Biochemist: The target is a cyclophilin-like fold protein from Mammaliicoccus sciuri: MNKIKVDIDSIRCNLNIIESDTTKKLIDHLPLTMTMEDLNKNEKYYFFNLTLPIHSKKVKKIKKGDVMLYGDNCLVIFYKDFETNYAYTPIGKLENFNDFAILEEKSSITVSFEKYE

The starting design is an 82-residue minibinder: ESRYARRFREQMAGLSPEQQRAAVERLKQLAEQGRQNSNIPSLYNQLIFLYDSYGQAVEDPELSGEVARKIEAVLDEIEAAQ

This is the structural model for those sequences.
């Protein structure tokens, strides 16, 4: 499976998955509904109650729509381009989502991940 | 508010950005030690993440202030779980 269904505050889009043991475990726990909080006006984050395999690397340049794992249980969706010194495990990239400005306006958002039938 | 949250706030008060960055790096190390001795490792993971974010935001008091409030809320949760 290389694509999953995403709703961000009722806006439908996709997540293109980077295949790994990390994303295989994430997909095995779908569907998920997450209330994601804002951080630094450039990202939304959520702490899972489950742990995922870590394959962290320094990515240096973040692009809006990137989806990453920080540590073993923190999902991050980036909505701005910037440089970072943090290491992340790549999860994927949003596809067909263009409303990044709405994300900046909200302190929290509701995000759901679902498999395609 | 918890004693942990008040201590964090008082510790940051009056520090320069450089001093705040050094302080949260030390607090991160203590939080990692607390995680190892705890049955609530997810709260300590949140604290560690937020201390990193605070250190990155110290040059912007509005952003670091918002992160500090998140840190204080997690510290309240940790104390309540003790």

Where do they meet?

Structural biologist: Binder helix 3 lies across target strands and loops. Its F49 sits among target L39, Y45, F47, Y70 and C74, while Q46 rests on target F47. Binder D52 and Q56 reach target Y86, and L63 in helix 4 meets target K41. All the structures and binding effects here are computed, and would take experiments to confirm.

Biochemist: The first step makes two binder changes, L30→Q in helix 2 and S53→N in helix 3. What happens?

Structural biologist: L30 has no lasting target contact, and S53 lies against target L39. The pair scores about level with the start, which remains the working design. Q30 makes no steady contact either. N53 keeps L39 and hydrogen-bonds to target N40, and binder K70 also meets L39, without net benefit.

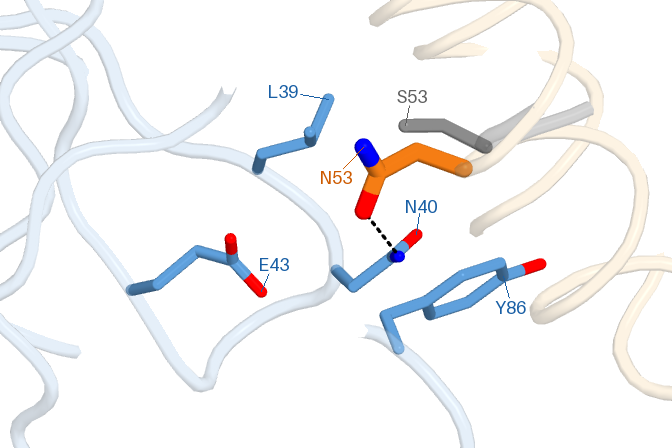
S53→N near target L39, N40, E43 and Y86, with the old side chain gray, the new one orange and target residues blue. Dashes in these pictures mark polar contacts in a single prediction; only those that persist from model to model count as bonds in the text.

Biochemist: What about I48→M with G55→I, both in helix 3?

Structural biologist: Neither original residue engages the target consistently. The pair comes out ahead in the prediction and is kept. M48 grazes target Y70, and I55 target Y86. Binder D52 and K70 settle against target Y70 and L39 respectively, and S53 gains a backbone hydrogen bond with target N40. The helix may seat better, though neither change can be credited alone.

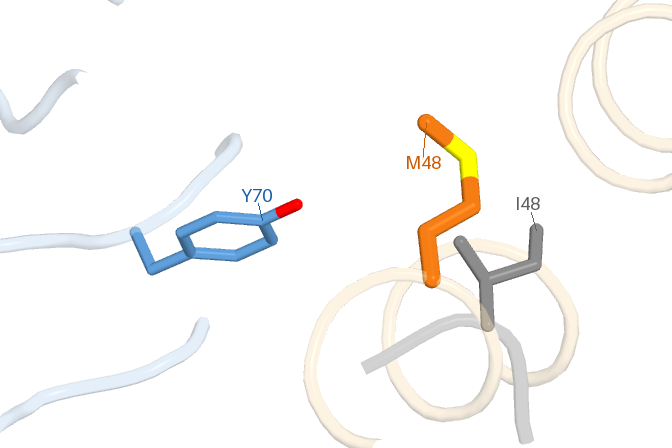
I48→M beside target Y70.

Biochemist: And V67→I in helix 4?

Structural biologist: V67 brushes target L39 and N40. Isoleucine scores below it and is dropped. It brushes the same residues, but hydrogen bonds from binder S53 to target N40 and binder K70 to target Y45 are lost. The extra carbon may nudge its neighbors out of place.

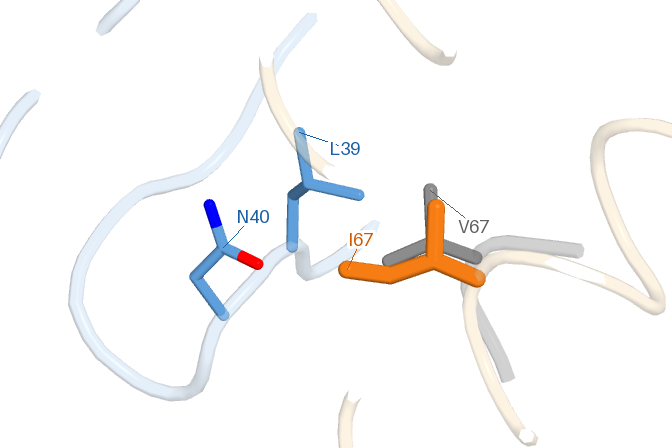
V67→I beside target L39 and N40.

Biochemist: How does D52→E fare?

Structural biologist: D52 hydrogen-bonds to target Y70 and leans on both Y70 and Y86. The prediction is essentially unchanged, so aspartate stays. Glutamate preserves those contacts and adds a backbone hydrogen bond with Y86, suggesting that either acid fits.

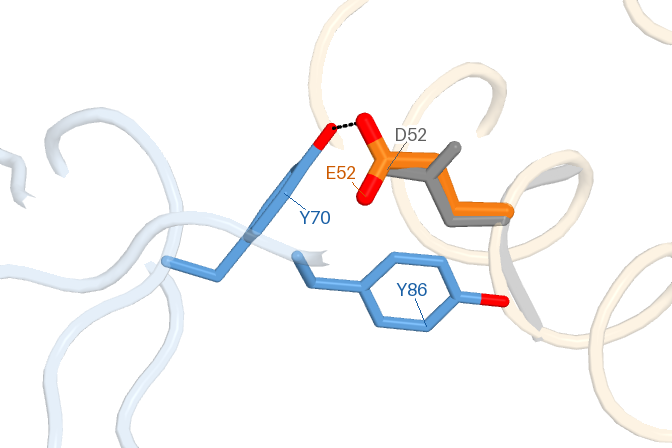
D52→E with target Y70 and Y86.

Biochemist: What does A57→L do in helix 3?

Structural biologist: A57 only just reaches target N40. The calculation disfavors leucine, so alanine remains. L57 makes no closer contact, while binder D52 loses its packing against target Y70, and L63 against N40. Binder S53 trades its backbone hydrogen bond with N40 for another to that residue. The added bulk probably disturbs the surrounding fit.

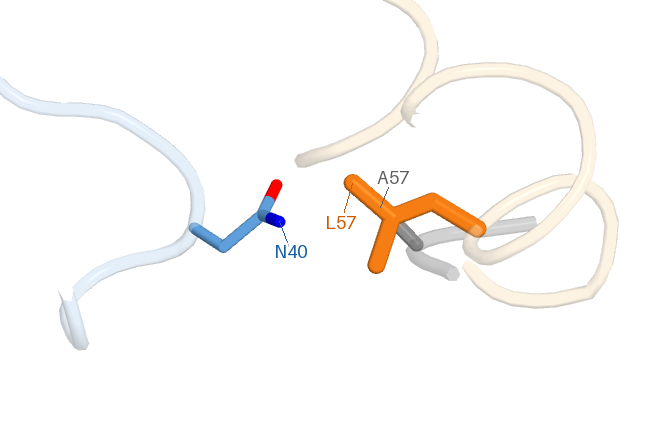
A57→L next to target N40.

Biochemist: And V67→F?

Structural biologist: This replaces the valine at the edge of target L39 and N40. It scores far below the working design and is discarded. No reliable binding arrangement emerges, perhaps because the ring has too little room.

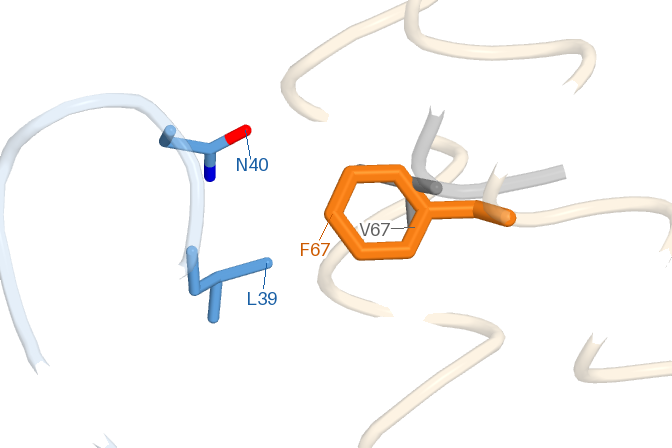
V67→F with target L39 and N40.

Biochemist: What about S53→N by itself?

Structural biologist: S53 now touches target L39 and has a backbone hydrogen bond with N40. Asparagine comes out far ahead in the prediction and is adopted. It keeps both contacts and adds another hydrogen bond to N40, plausibly through its longer amide side chain, while binder L50 closes onto L39. The earlier tie involved L30→Q and lacked M48 and I55, so either difference could explain the contrast.

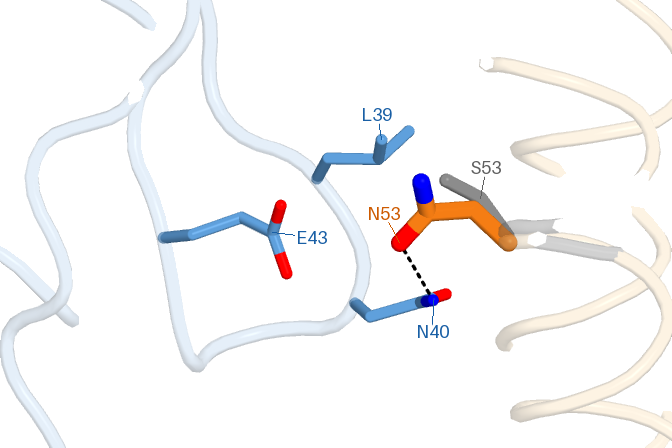
S53→N among target L39, N40 and E43.

Biochemist: Next is R21→K in helix 2, together with D52→V.

Structural biologist: R21 has no regular target partner. D52 lies against target Y70 and Y86, with hydrogen bonds to both. The calculation favors the pair, and both carry forward. V52 gives up the bonds but retains the packing, K21 remains unengaged, binder E25 hydrogen-bonds to Y86, and V67 loses contact with target L39. A nonpolar side chain may suit the two aromatic rings, though valine's effect is not isolated.

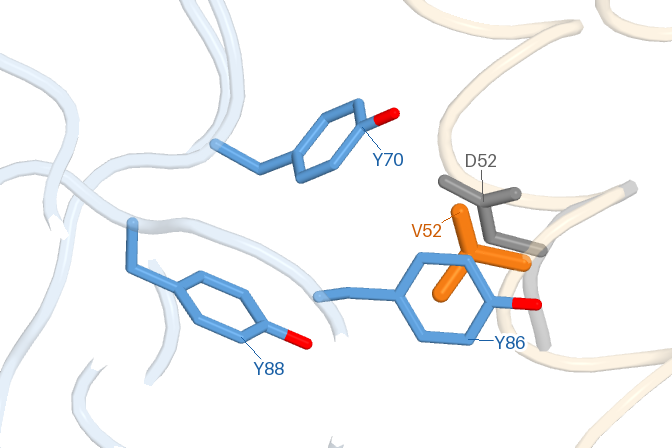
D52→V near target Y70, Y86 and Y88.

Biochemist: What happens with N45→Q in helix 3?

Structural biologist: N45 hydrogen-bonds to target D72 and N73. Glutamine comes out behind in the prediction and is set aside. It merely skims target Y70 through N73, so the longer side chain probably misplaces the amide.

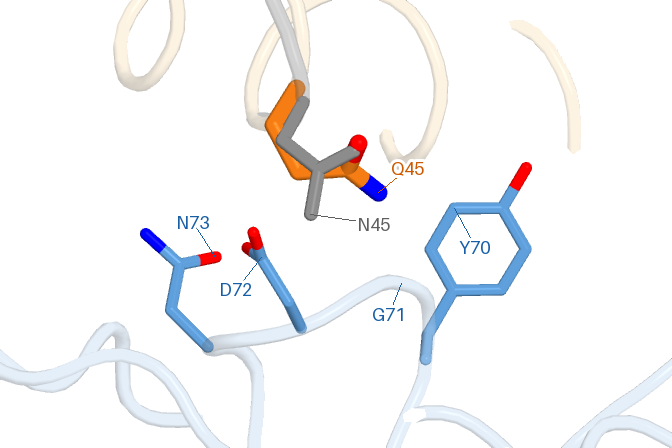
N45→Q alongside target Y70, G71, D72 and N73.

Biochemist: And K28→L in helix 2?

Structural biologist: K28 lightly touches target Y70 and Y86. Leucine is predicted to stabilize the complex and joins the working design. Its own contacts stay light, but binder M48 now rests against Y70, while E25 loses its bond to Y86. Removing a charge here may help nonpolar groups gather around the tyrosines.

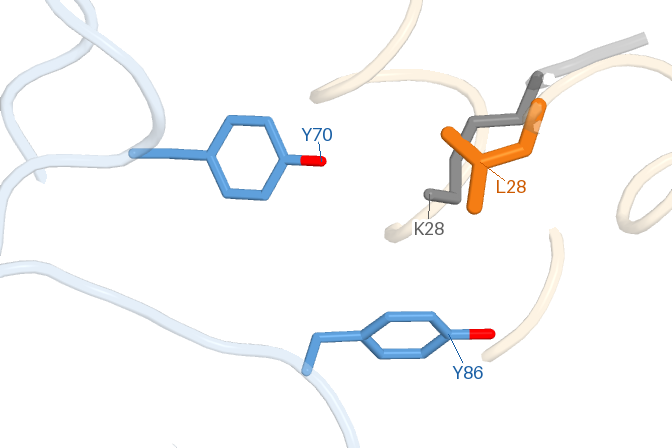
K28→L near target Y70 and Y86.

Biochemist: How about Q46→L with V67→W?

Structural biologist: Q46 rests on target F47, and V67 now sits against target L39. The pair is strongly disfavored by the calculation and dropped. The binder docks differently, with L46 grazing L39 and W67 lacking a steady partner. Crowding at 67 would fit the isoleucine and phenylalanine results, but losing Q46 may also matter.

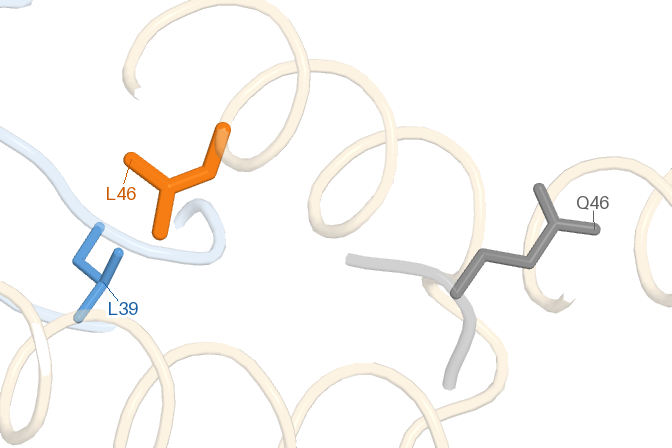
Q46→L near target L39, with the old binder overlaid on the new pose.

Biochemist: What does N53→L do?

Structural biologist: N53 has its L39 contact and hydrogen bonds to target N40. Leucine scores far below it and is not kept. The binder adopts another placement, where L53 has no lasting contact. Leucine is similar in size, so the polar amide is probably what counts.

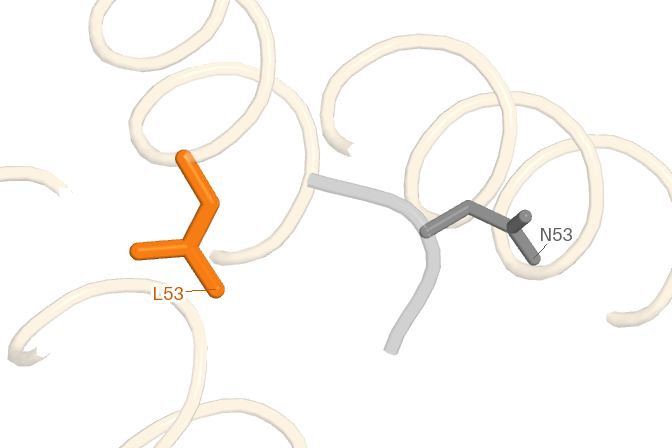
N53→L, with the old binder superimposed on the new pose.

Biochemist: And Q56→W in helix 3?

Structural biologist: Q56 hydrogen-bonds to target T84 and lies along Y86. Tryptophan is predicted to destabilize the complex greatly, so glutamine stays. The binding arrangement changes and leaves W56 unengaged. A large, rigid ring probably cannot take the amide's place.

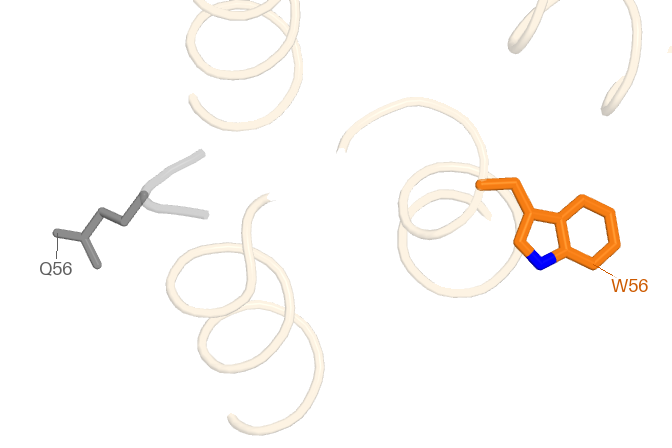
Q56→W, with the old binder laid over the new pose.

Biochemist: What about M48→Y?

Structural biologist: M48 nestles against target Y70. Tyrosine comes out far behind in the prediction and is discarded. There is no dependable placement to inspect, but flexible methionine may fit where a stiff ring cannot.

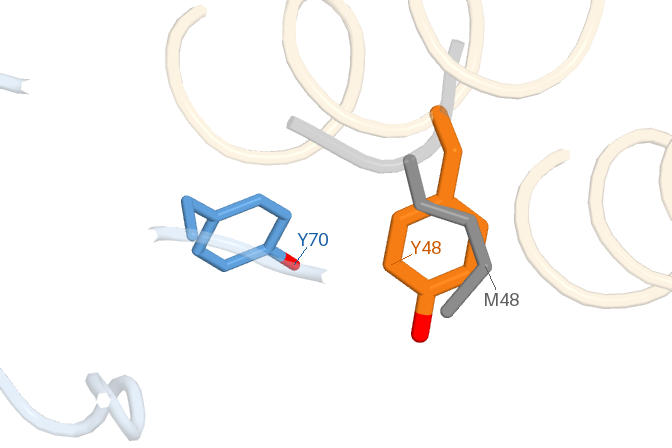
M48→Y beside target Y70.

Biochemist: How does L50→K in helix 3 fare?

Structural biologist: L50 contacts target L39. The calculation heavily disfavors lysine, and leucine is retained. The variant cannot be placed with confidence. Burying a charge against that nonpolar side chain would likely be costly.

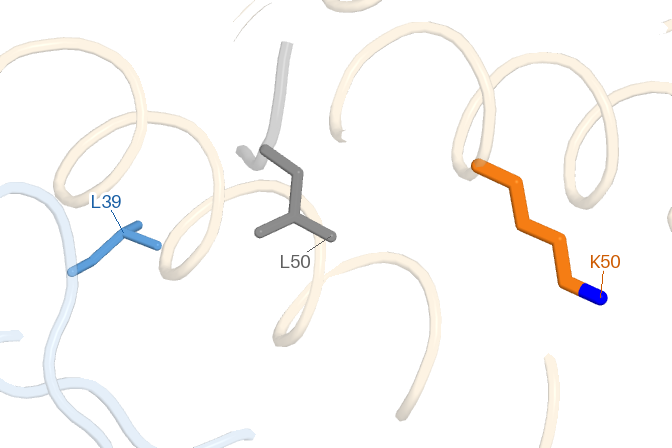
L50→K near target L39, with the variant overlaid on the earlier design's pose.

Biochemist: And V52→D together with Q56→E?

Structural biologist: V52 sits against target Y70 and Y86, while Q56 engages T84 and Y86. The pair scores far below the working design and is dropped. D52 keeps the packing and regains hydrogen bonds with both tyrosines, and binder M48 adds a backbone bond with Y70. E56, however, moves against target F82 and close to target E43. Repulsion between E56 and E43 is a plausible cause, though the two changes are not separated.

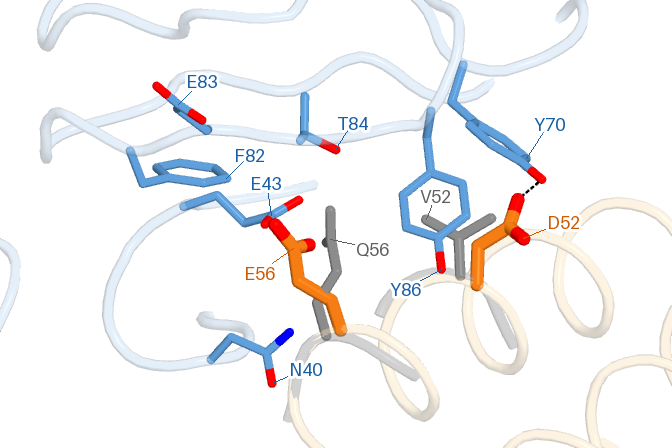
V52→D and Q56→E amid target E43, Y70, F82, T84 and Y86.

Biochemist: What happens with Q56→S?

Structural biologist: This again replaces the glutamine spanning target T84 and Y86. Serine is predicted to destabilize the complex severely and is not adopted. The binder shifts, S56 finds no steady partner, and binder K70 loses its packing against target Y45. Serine is probably too short.

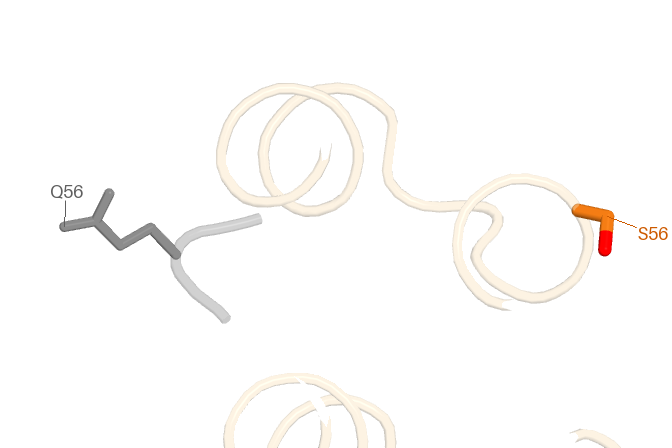
Q56→S, with the old binder aligned to the new pose.

Biochemist: And L63→I in helix 4?

Structural biologist: L63 lies against target N40 and K41. Isoleucine comes out far behind in the prediction, so leucine stays. I63 touches the same residues, and binder N53 even gains packing against N40. The contacts do not explain this result.

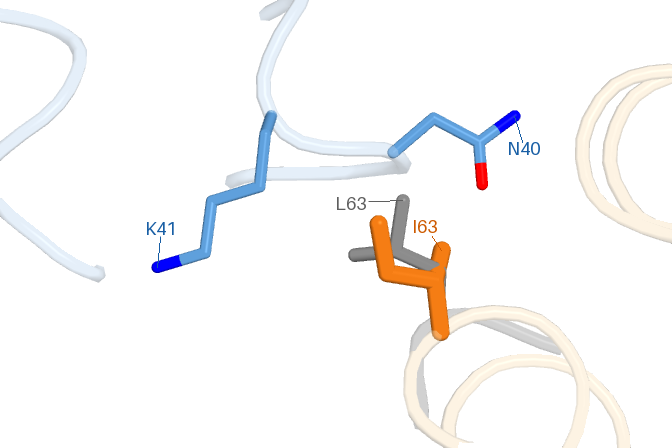
L63→I beside target N40 and K41.

Biochemist: What about L63→P?

Structural biologist: The starting point is the same leucine on target N40 and K41. Proline scores far below it and is rejected. P63 only grazes N40 and loses K41, and proline may also distort the helix.

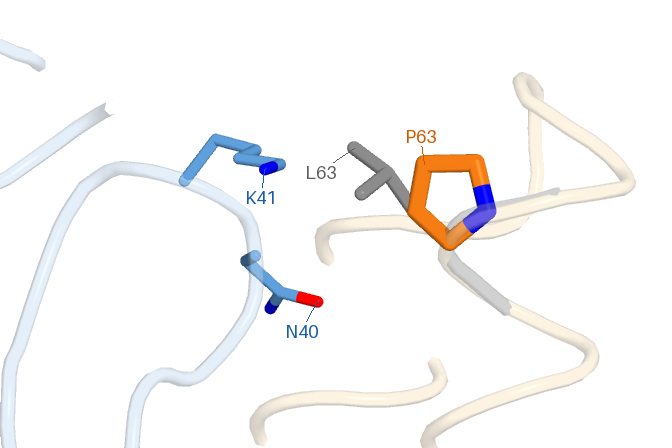
L63→P beside target N40 and K41.

Biochemist: Which design is best overall?

Structural biologist: The one carrying R21→K, K28→L, I48→M, D52→V, S53→N and G55→I. It scores far above the start, with a confidently predicted interface. Its sequence is: ESRYARRFREQMAGLSPEQQKAAVERLLQLAEQGRQNSNIPSLYNQLMFLYVNYIQAVEDPELSGEVARKIEAVLDEIEAAQ

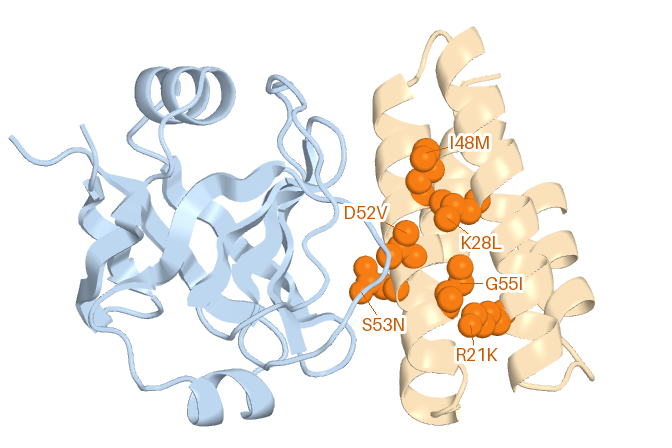
The final complex, with the target pale blue, the binder pale orange and side chains that differ from the start as orange spheres.

Biochemist: So what does this target want from a binder?

Structural biologist: The predictions favor a nonpolar core bordered by well-placed amides. Binder F49 fills the central, largely aromatic patch, although no step varies it. L50, V67 and K70 gather around target L39, and Q46 covers target F47. Near target Y70 and Y86, the favored designs have flexible or modest nonpolar side chains at 28, 48 and 52, though only the gain from L28 is isolated.

At the rim, the calculation prefers asparagine at 45 for the target's Y70 to N73 turn, asparagine at 53 for target N40, glutamine at 56 for target T84 and Y86, and leucine at 63 against target N40 and K41. It disfavors extra bulk at 57 or 67, aromatic rings at 48 or 56, lysine at 50, isoleucine or proline at 63, and probably an acid near target E43. Lengthening the amide at 45, or removing those at 53 and 56, is also predicted to weaken binding.